# Side-chain replacements in a minibinder against a PqqD family protein

Target, a PqqD family protein from Nitrospiraceae: MADCVSTMTVPGTTGTSIDRRELDRIGLRSSPDVQGTTMDGETVLLNLSSGRYYTLNRLGSVIWEHCTGQNTIADIHAAICDRFDVVPSRALDDLIDLINELIQEGLLQQERR

Starting binder: SELEELKEEFEEVAREREELLREVRGKRARRRGESEEEEEAIEEALRRFAALMRRLVAMPDITEAEARRLLADLGIEPPVMALERAGNVYYHL

Backbone model:
Amino acid sequence: MADCVSTMTVPGTTGTSIDRRELDRIGLRSSPDVQGTTMDGETVLLNLSSGRYYTLNRLGSVIWEHCTGQNTIADIHAAICDRFDVVPSRALDDLIDLINELIQEGLLQQERR
Amino acid sequence: SELEELKEEFEEVAREREELLREVRGKRARRRGESEEEEEAIEEALRRFAALMRRLVAMPDITEAEARRLLADLGIEPPVMALERAGNVYYHL
Repeated sequence: MADCVSTMTVPGTTGTSIDRRELDRIGLRSSPDVQGTTMDGETVLLNLSSGRYYTLNRLGSVIWEHCTGQNTIADIHAAICDRFDVVPSRALDDLIDLINELIQEGLLQQERR
Repeated sequence: SELEELKEEFEEVAREREELLREVRGKRARRRGESEEEEEAIEEALRRFAALMRRLVAMPDITEAEARRLLADLGIEPPVMALERAGNVYYHL
């Protein structure tokens, strides 16, 4: 009855959502239409299809560095927590937010494993 | 003024980007055999853009929000920035 409507947002299924129960199964690969360079730990990207520029700070650059098709979201989360003094749950929230934005901008592609 | 000079440089970068993208998109229709020279031109454009962004952010009389507005007023798509240490994701639009 009312429960079937799920007045709450359905976990991992609200559009482009990432299922947090499957972080070790979701890989990430940069789009072939993106080119970038990193200077002093910060990255600038150009989406050749859209013509848009993007900048990533030091943490975003570390995340982008790991989006090679060989790392899952779980792998990237572990790398963040190893390199930065951050609460793991907050790091995961921020990581997923960035991944979603990069996918929305056409910079990143999700691969289920 | 220094700000007006920087605005003019960003306008020049925007024009150069449009020319570069037009050339790249034409070559991508053929898409074979010449990627190294193209990649170098793209990388130089990226470095030039990054240098201007650093100058903009370093200006003593401008905030991040004002910088973002300046880029938007010039028709330059604001860049996306990512996380800073301690967990906040921050994006330049």

All structures and changes in binding described here were computed rather than measured.

## The binder's strand and loops

The first design put methionine in place of Leu83 and proline in place of Glu84, binder loop residues that grazed target Asn57. It showed essentially unchanged predicted binding. Neither new residue held a lasting contact, and the starting binder remained the template, the best design so far.

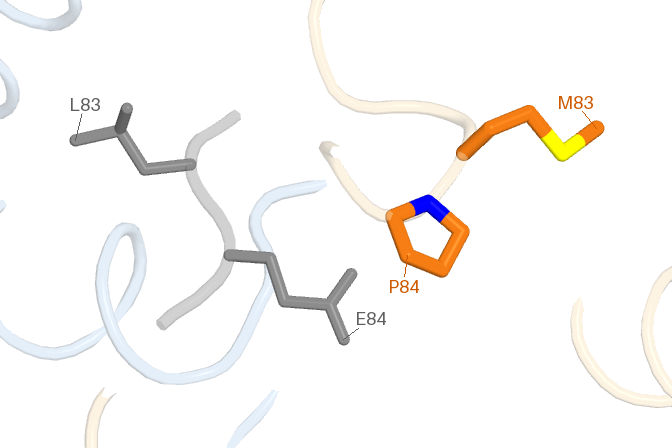
Methionine at 83 and proline at 84, with old side chains gray and new ones orange; target residues, blue elsewhere, are too distant to appear. Here and below, any dashes link polar atoms that lie close in one sampled model; the text follows the consensus of the predictions, so the two can differ.

The next design put leucine in place of Glu34, which had no regular partner, and tryptophan in place of Pro78, which brushed target Tyr53. The modelled binder appeared to bind more tightly and became the template. Leu34 only skimmed target Gln35 and Leu48, and Trp78 held no contact, leaving the gain unexplained.

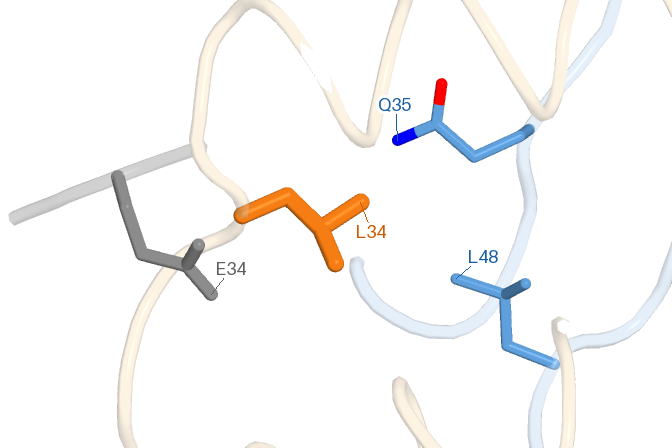
Leucine in place of Glu34, with target Gln35 and Leu48.

In the binder's tail, phenylalanine went in place of Tyr90 and methionine in place of Leu93. Tyr90 had hydrogen-bonded to target Asp94 and covered a patch including Leu59, Ile80, Phe84 and Val86; Leu93 had lain along target residues 83 to 85. Predicted binding stayed roughly put, and the template was kept. The pose shifted, Phe90 touched only target Asp94 and Met93 disengaged, suggesting that this tail arrangement had contributed little.

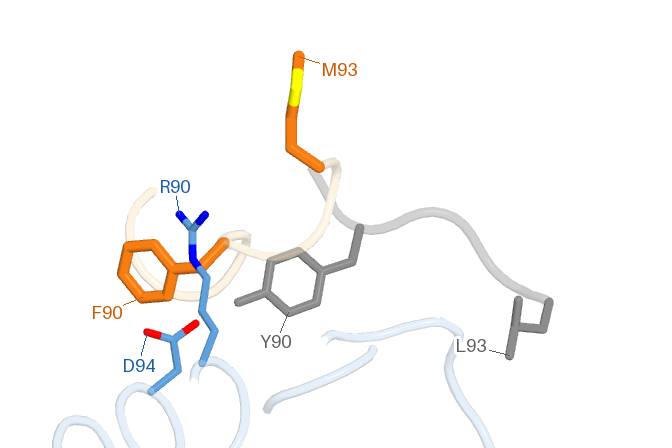
Phenylalanine at 90 and methionine at 93, with target Arg90 and Asp94.

Another design combined alanine in place of Arg68, methionine in place of Pro79, leucine in place of Met81 and proline in place of Tyr90. Arg68 had no target partner, and Tyr90 covered the patch just described. In the strand, Pro79 rested on target Tyr53, Tyr54 and Thr55, and Met81 grazed target Glu101. The variant won on predicted affinity and became the template. Met79 made backbone hydrogen bonds with target Tyr53 and Thr55, while Leu81 made one with target Thr55 and lay against Tyr54, Leu56 and Glu101. Binder Glu77 and Trp78 also engaged this target strand; Ala68 and Pro90 made no lasting contact. Proline lacks an amide hydrogen, so its removal from position 79 plausibly allowed strand pairing, although no replacement was tested alone.

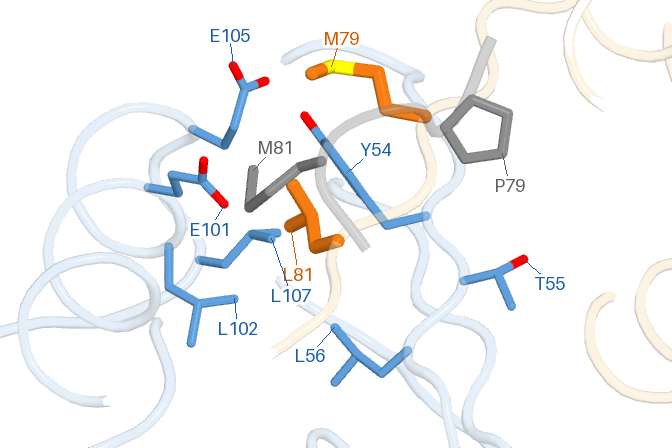
Methionine at 79 and leucine at 81, with target Tyr54, Thr55, Leu56, Glu101 and Glu105.

## The helices and the strand edge

Phenylalanine was tried in place of Leu46, with alanine in place of Met79, asparagine in place of Arg85 and aspartate in place of Asn88. Binder Leu46, in the second helix, had sat against target residues 35 to 37, Leu46 and Tyr53. Met79 had touched target Tyr54 and Glu105, Arg85 had formed a salt bridge with target Glu101, and Asn88 had brushed target Arg90 and Asp94. Predicted binding trailed far behind that of the template, which was retained. Phe46 additionally reached target Val44 and Leu45. Ala79 kept its backbone bonds but lost target Glu105, and Asn85 formed no salt bridge. Crowding at 46, the lost interactions or both may have been responsible.

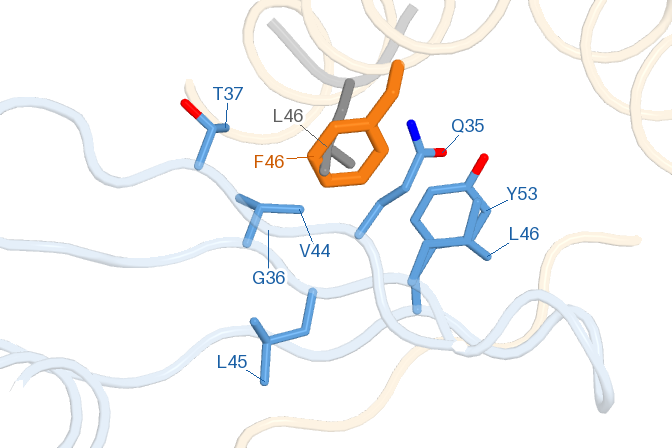
Phenylalanine in place of binder Leu46, with target Gln35, Gly36, Thr37, Val44 and Tyr53.

Alanine then went in place of Arg17, Trp78, Met79 and Leu83. Arg17 had hydrogen-bonded to the backbone of target Gly51, Trp78 and Met79 had lined the target strand, and Leu83 now lay against target Leu59, Ile63, Asp94 and Leu98. Computed affinity was seemingly far lower, and the template stood. No reliable pose emerged; trimming side chains in three regions at once probably removed too much packing.

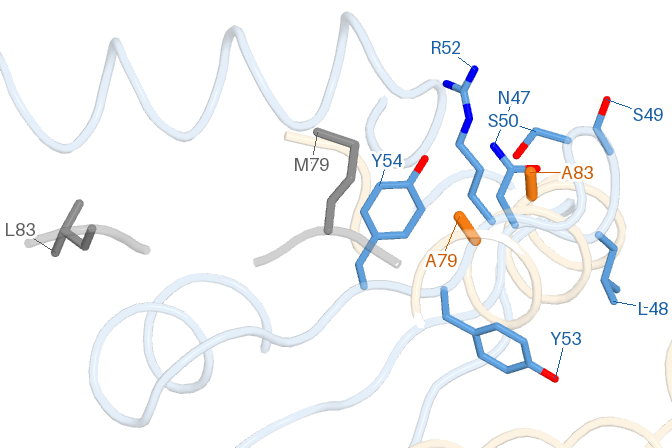
Alanine at 79 and 83, overlaid on the template's pose, with target residues including Arg52, Tyr53 and Tyr54.

The following design put valine in place of Glu43, which skimmed target Gly36 and Thr37, and aspartate in place of Val89, which grazed target Arg90. It showed about the same predicted binding and was not adopted. Val43 touched the target only lightly and Asp89 had no regular partner, consistent with peripheral side chains.

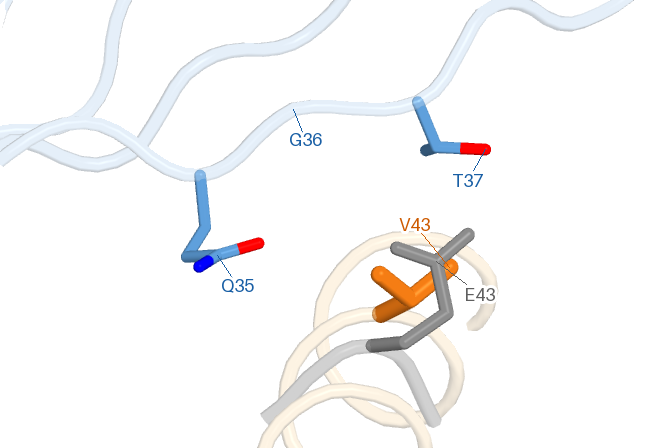
Valine in place of Glu43, with target Gln35, Gly36 and Thr37.

Glutamate went in place of Val24, which rested on target Leu48, and tryptophan in place of Phe49, which met target Val44 and Tyr53. The modelled binder appeared to bind far less tightly and was set aside. Its pose was uncertain, but a charge beside leucine or an oversized ring could each have disturbed the helical face.

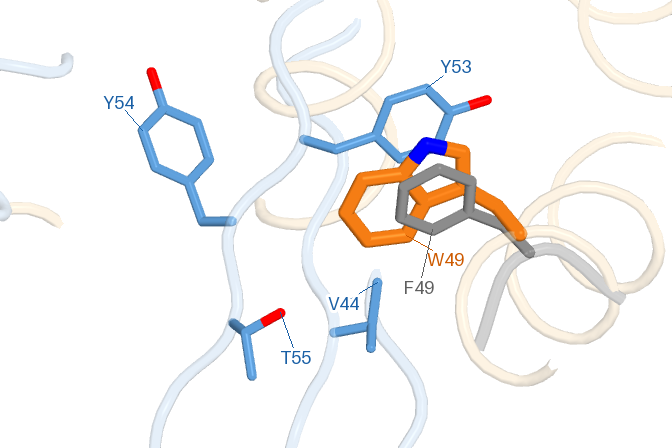
Tryptophan in place of Phe49, overlaid on the template's pose, with target Val44 and Tyr53.

Next came tyrosine in place of binder Leu46, seated around target Gly36, and glycine in place of Arg54, the salt-bridge partner of target Asp40. Predicted binding went down sharply, so the template was kept. No dependable pose was found. The ring may have been too bulky, while glycine removed a charge and could have loosened the helix.

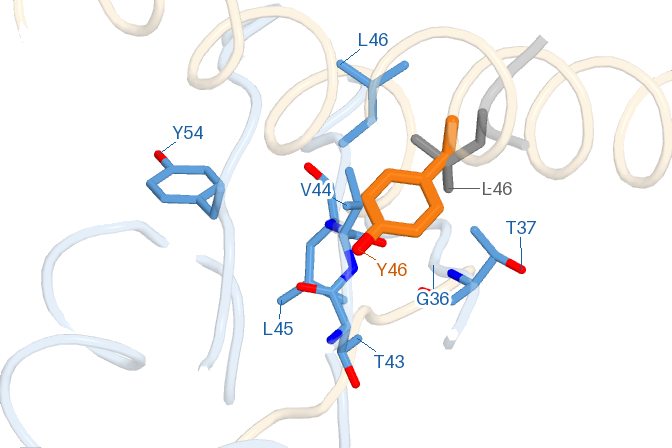
Tyrosine in place of binder Leu46, overlaid on the template's pose, with target Gly36, Thr37 and Val44.

Phenylalanine in place of the same Leu46 was then paired with valine in place of Glu77, which had formed a salt bridge with target Arg52 and a backbone bond with Tyr53. The variant lost heavily on predicted affinity and was dropped. It could not be placed reliably. Every design with a ring at 46 fared poorly, suggesting limited room, although each carried other replacements.

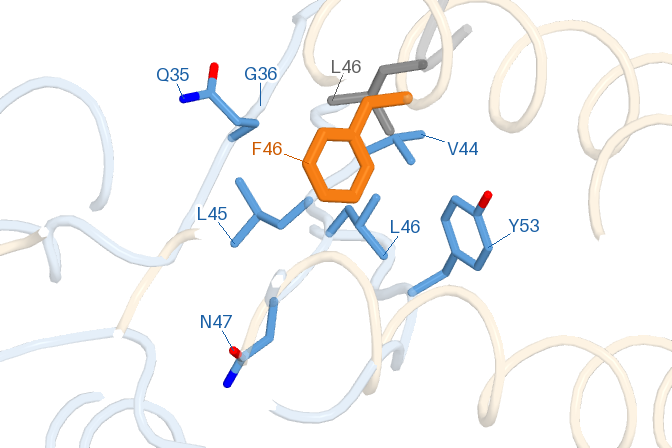
Phenylalanine in place of binder Leu46, overlaid on the template's pose, with target Gln35, Gly36, Val44 and Tyr53.

A further design had tryptophan in place of Phe49, leucine in place of Glu77, alanine in place of Trp78 and isoleucine in place of Leu93. Their respective target partners had included Val44, Arg52, Tyr54 and Phe84. Computed binding fell far short of that of the template, which remained. With no trustworthy pose, added bulk at 49 and lost strand interactions were only possible causes.

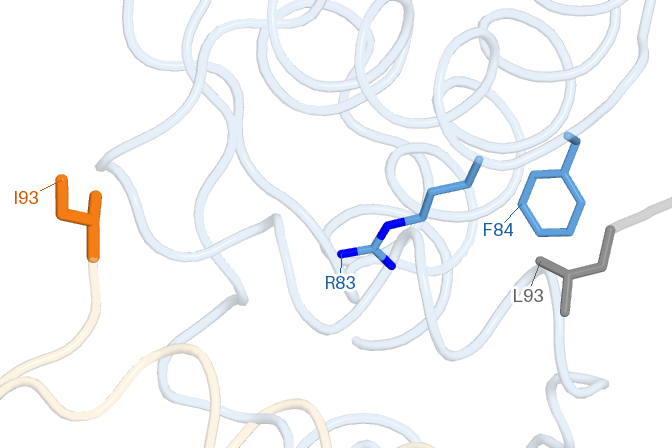
Isoleucine in place of Leu93, overlaid on the template's pose, with target Arg83 and Phe84.

## The tail and the helical face

Methionine went in place of Leu83, which lay against target Leu59, Ile63, Asp94 and Leu98, and serine in place of Asn88, which brushed target Arg90 and Asp94. Predicted affinity was seemingly higher, and this design became the template. Met83 kept the leucine's partners and added target Leu95, while Ser88 held no contact and binder Tyr91 and His92 lost hydrogen bonds. The longer, flexible methionine probably filled the largely hydrophobic site between the target's helices better. In the first design, before the strands paired, it had not engaged this site.

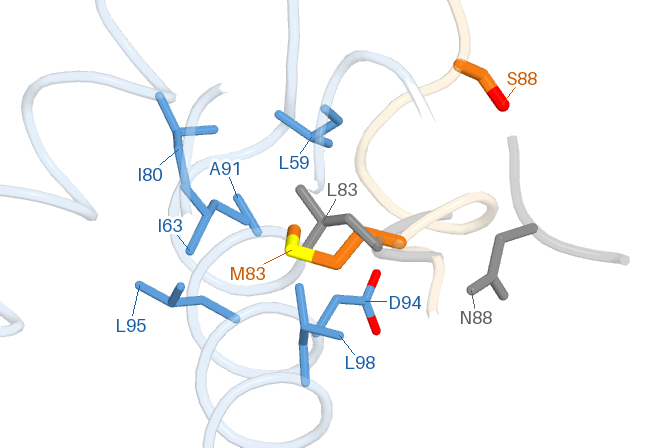
Methionine at 83 and serine at 88, with target Leu59, Ile63, Leu95 and Leu98.

Another design combined asparagine in place of Leu34, glutamine in place of Ile42, threonine in place of Glu77 and leucine in place of Ala82. Ile42, and more faintly Leu34, had touched target Gln35 and Leu48; Glu77 had paired with target Arg52, and Ala82 had met target Asn57. The variant showed little change in predicted binding and was not carried forward. Asn34 disengaged, Gln42 hydrogen-bonded to target Gln35, and Leu82 stayed on target Asn57. Thr77 kept the backbone bond without the salt bridge, suggesting that the charge was dispensable or its loss offset.

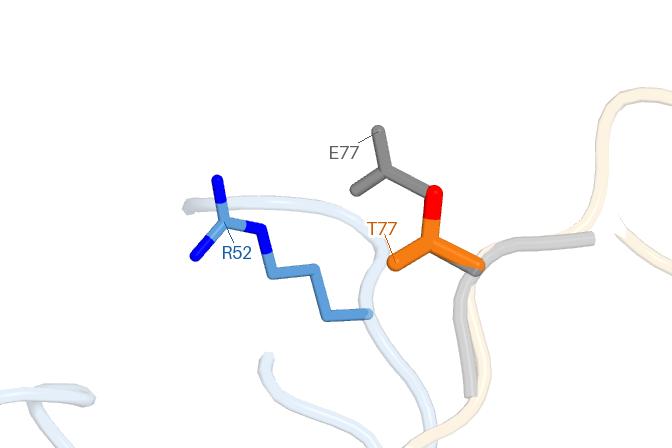
Threonine in place of Glu77, with target Arg52.

Tryptophan in place of Phe49, which met target Val44 and Tyr53, was combined with leucine in place of Met83, which sat between the target's helices. The modelled binder appeared to bind much less tightly, and the template stood. Trp49 kept both partners, but the pose shifted and binder Leu46 and Arg47 lost target Thr37. Leu83 no longer reached target Leu95. The larger ring may have displaced the helix, consistent with both earlier Trp49 designs, though it was never isolated.

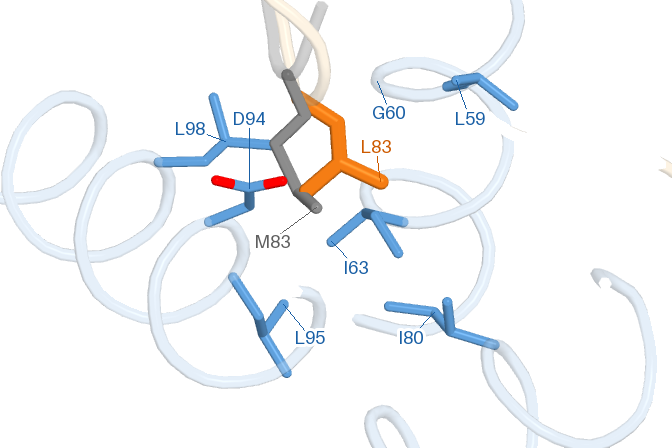
Leucine in place of Met83, with target Leu59, Ile63, Leu95 and Leu98.

Proline then went in place of Glu84, which grazed target Asn57, and glutamine in place of Leu93, by now without a regular partner. Predicted binding went up, and both replacements entered the template. Pro84 lightly touched target Asn57, Leu59, Arg90 and Asp94, and Gln93 rested on target Phe84. The backbones of Met83 and Val89 gained hydrogen bonds to target Asn57 and Arg90, respectively, and Tyr91 reached target Ile80. Proline may have steadied a loop that was now seated against the target, whereas positions 83 and 84 had been disengaged in the first design.

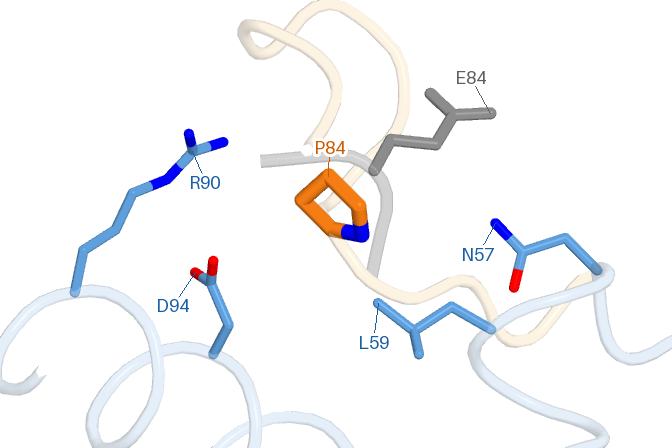
Proline in place of Glu84, with target Asn57, Leu59, Arg90 and Asp94.

Arginine was put in place of Glu19 and Lys27, first-helix residues without lasting target contacts. The variant roughly tied with the template on predicted affinity and was not adopted. Neither arginine engaged the target, which probably explained the result.

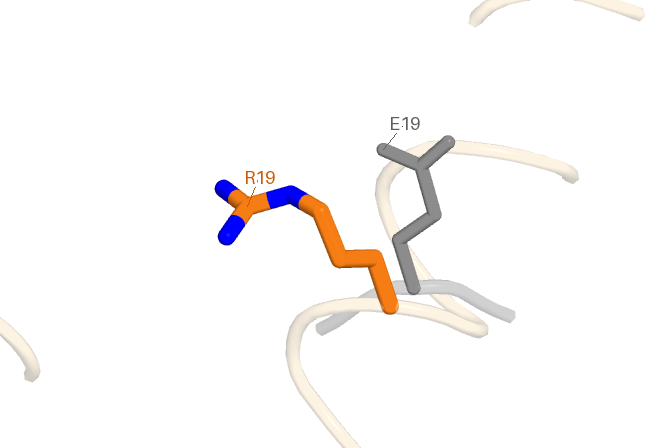
Arginine in place of Glu19, with no target residue near enough to show.

## The whole interface

The best design carried Leu34, Ala68, Trp78, Met79, Leu81, Met83, Pro84, Ser88, Pro90 and Gln93, and was predicted to bind far better than the starting binder.

Its sequence: SELEELKEEFEEVAREREELLREVRGKRARRRGLSEEEEEAIEEALRRFAALMRRLVAMPDITEAEAARLLADLGIEWMVLAMPRAGSVPYHQ

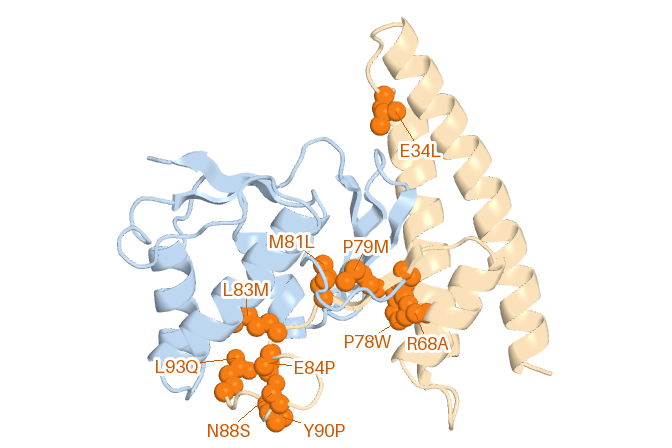
The final complex, with the target pale blue, the binder pale orange and replaced side chains as orange spheres.

The predictions favored a binder strand whose backbone at 77, 79 and 81 paired with target Tyr53 and Thr55, with large hydrophobic side chains at 78, 79 and 81. Beyond it, they favored methionine at 83 reaching between the target's helices, followed by proline, with Tyr91 covering the patch around target Ile80 and Phe84. On the helices, the preferred designs retained leucine at 46, phenylalanine at 49, and arginines at 17 and 54 for target Gly51 and Asp40. Although replacements were always tested in groups, the predictions argued against aromatic rings at 46, tryptophan at 49, proline at 79, and cutting the main packing side chains back to alanine.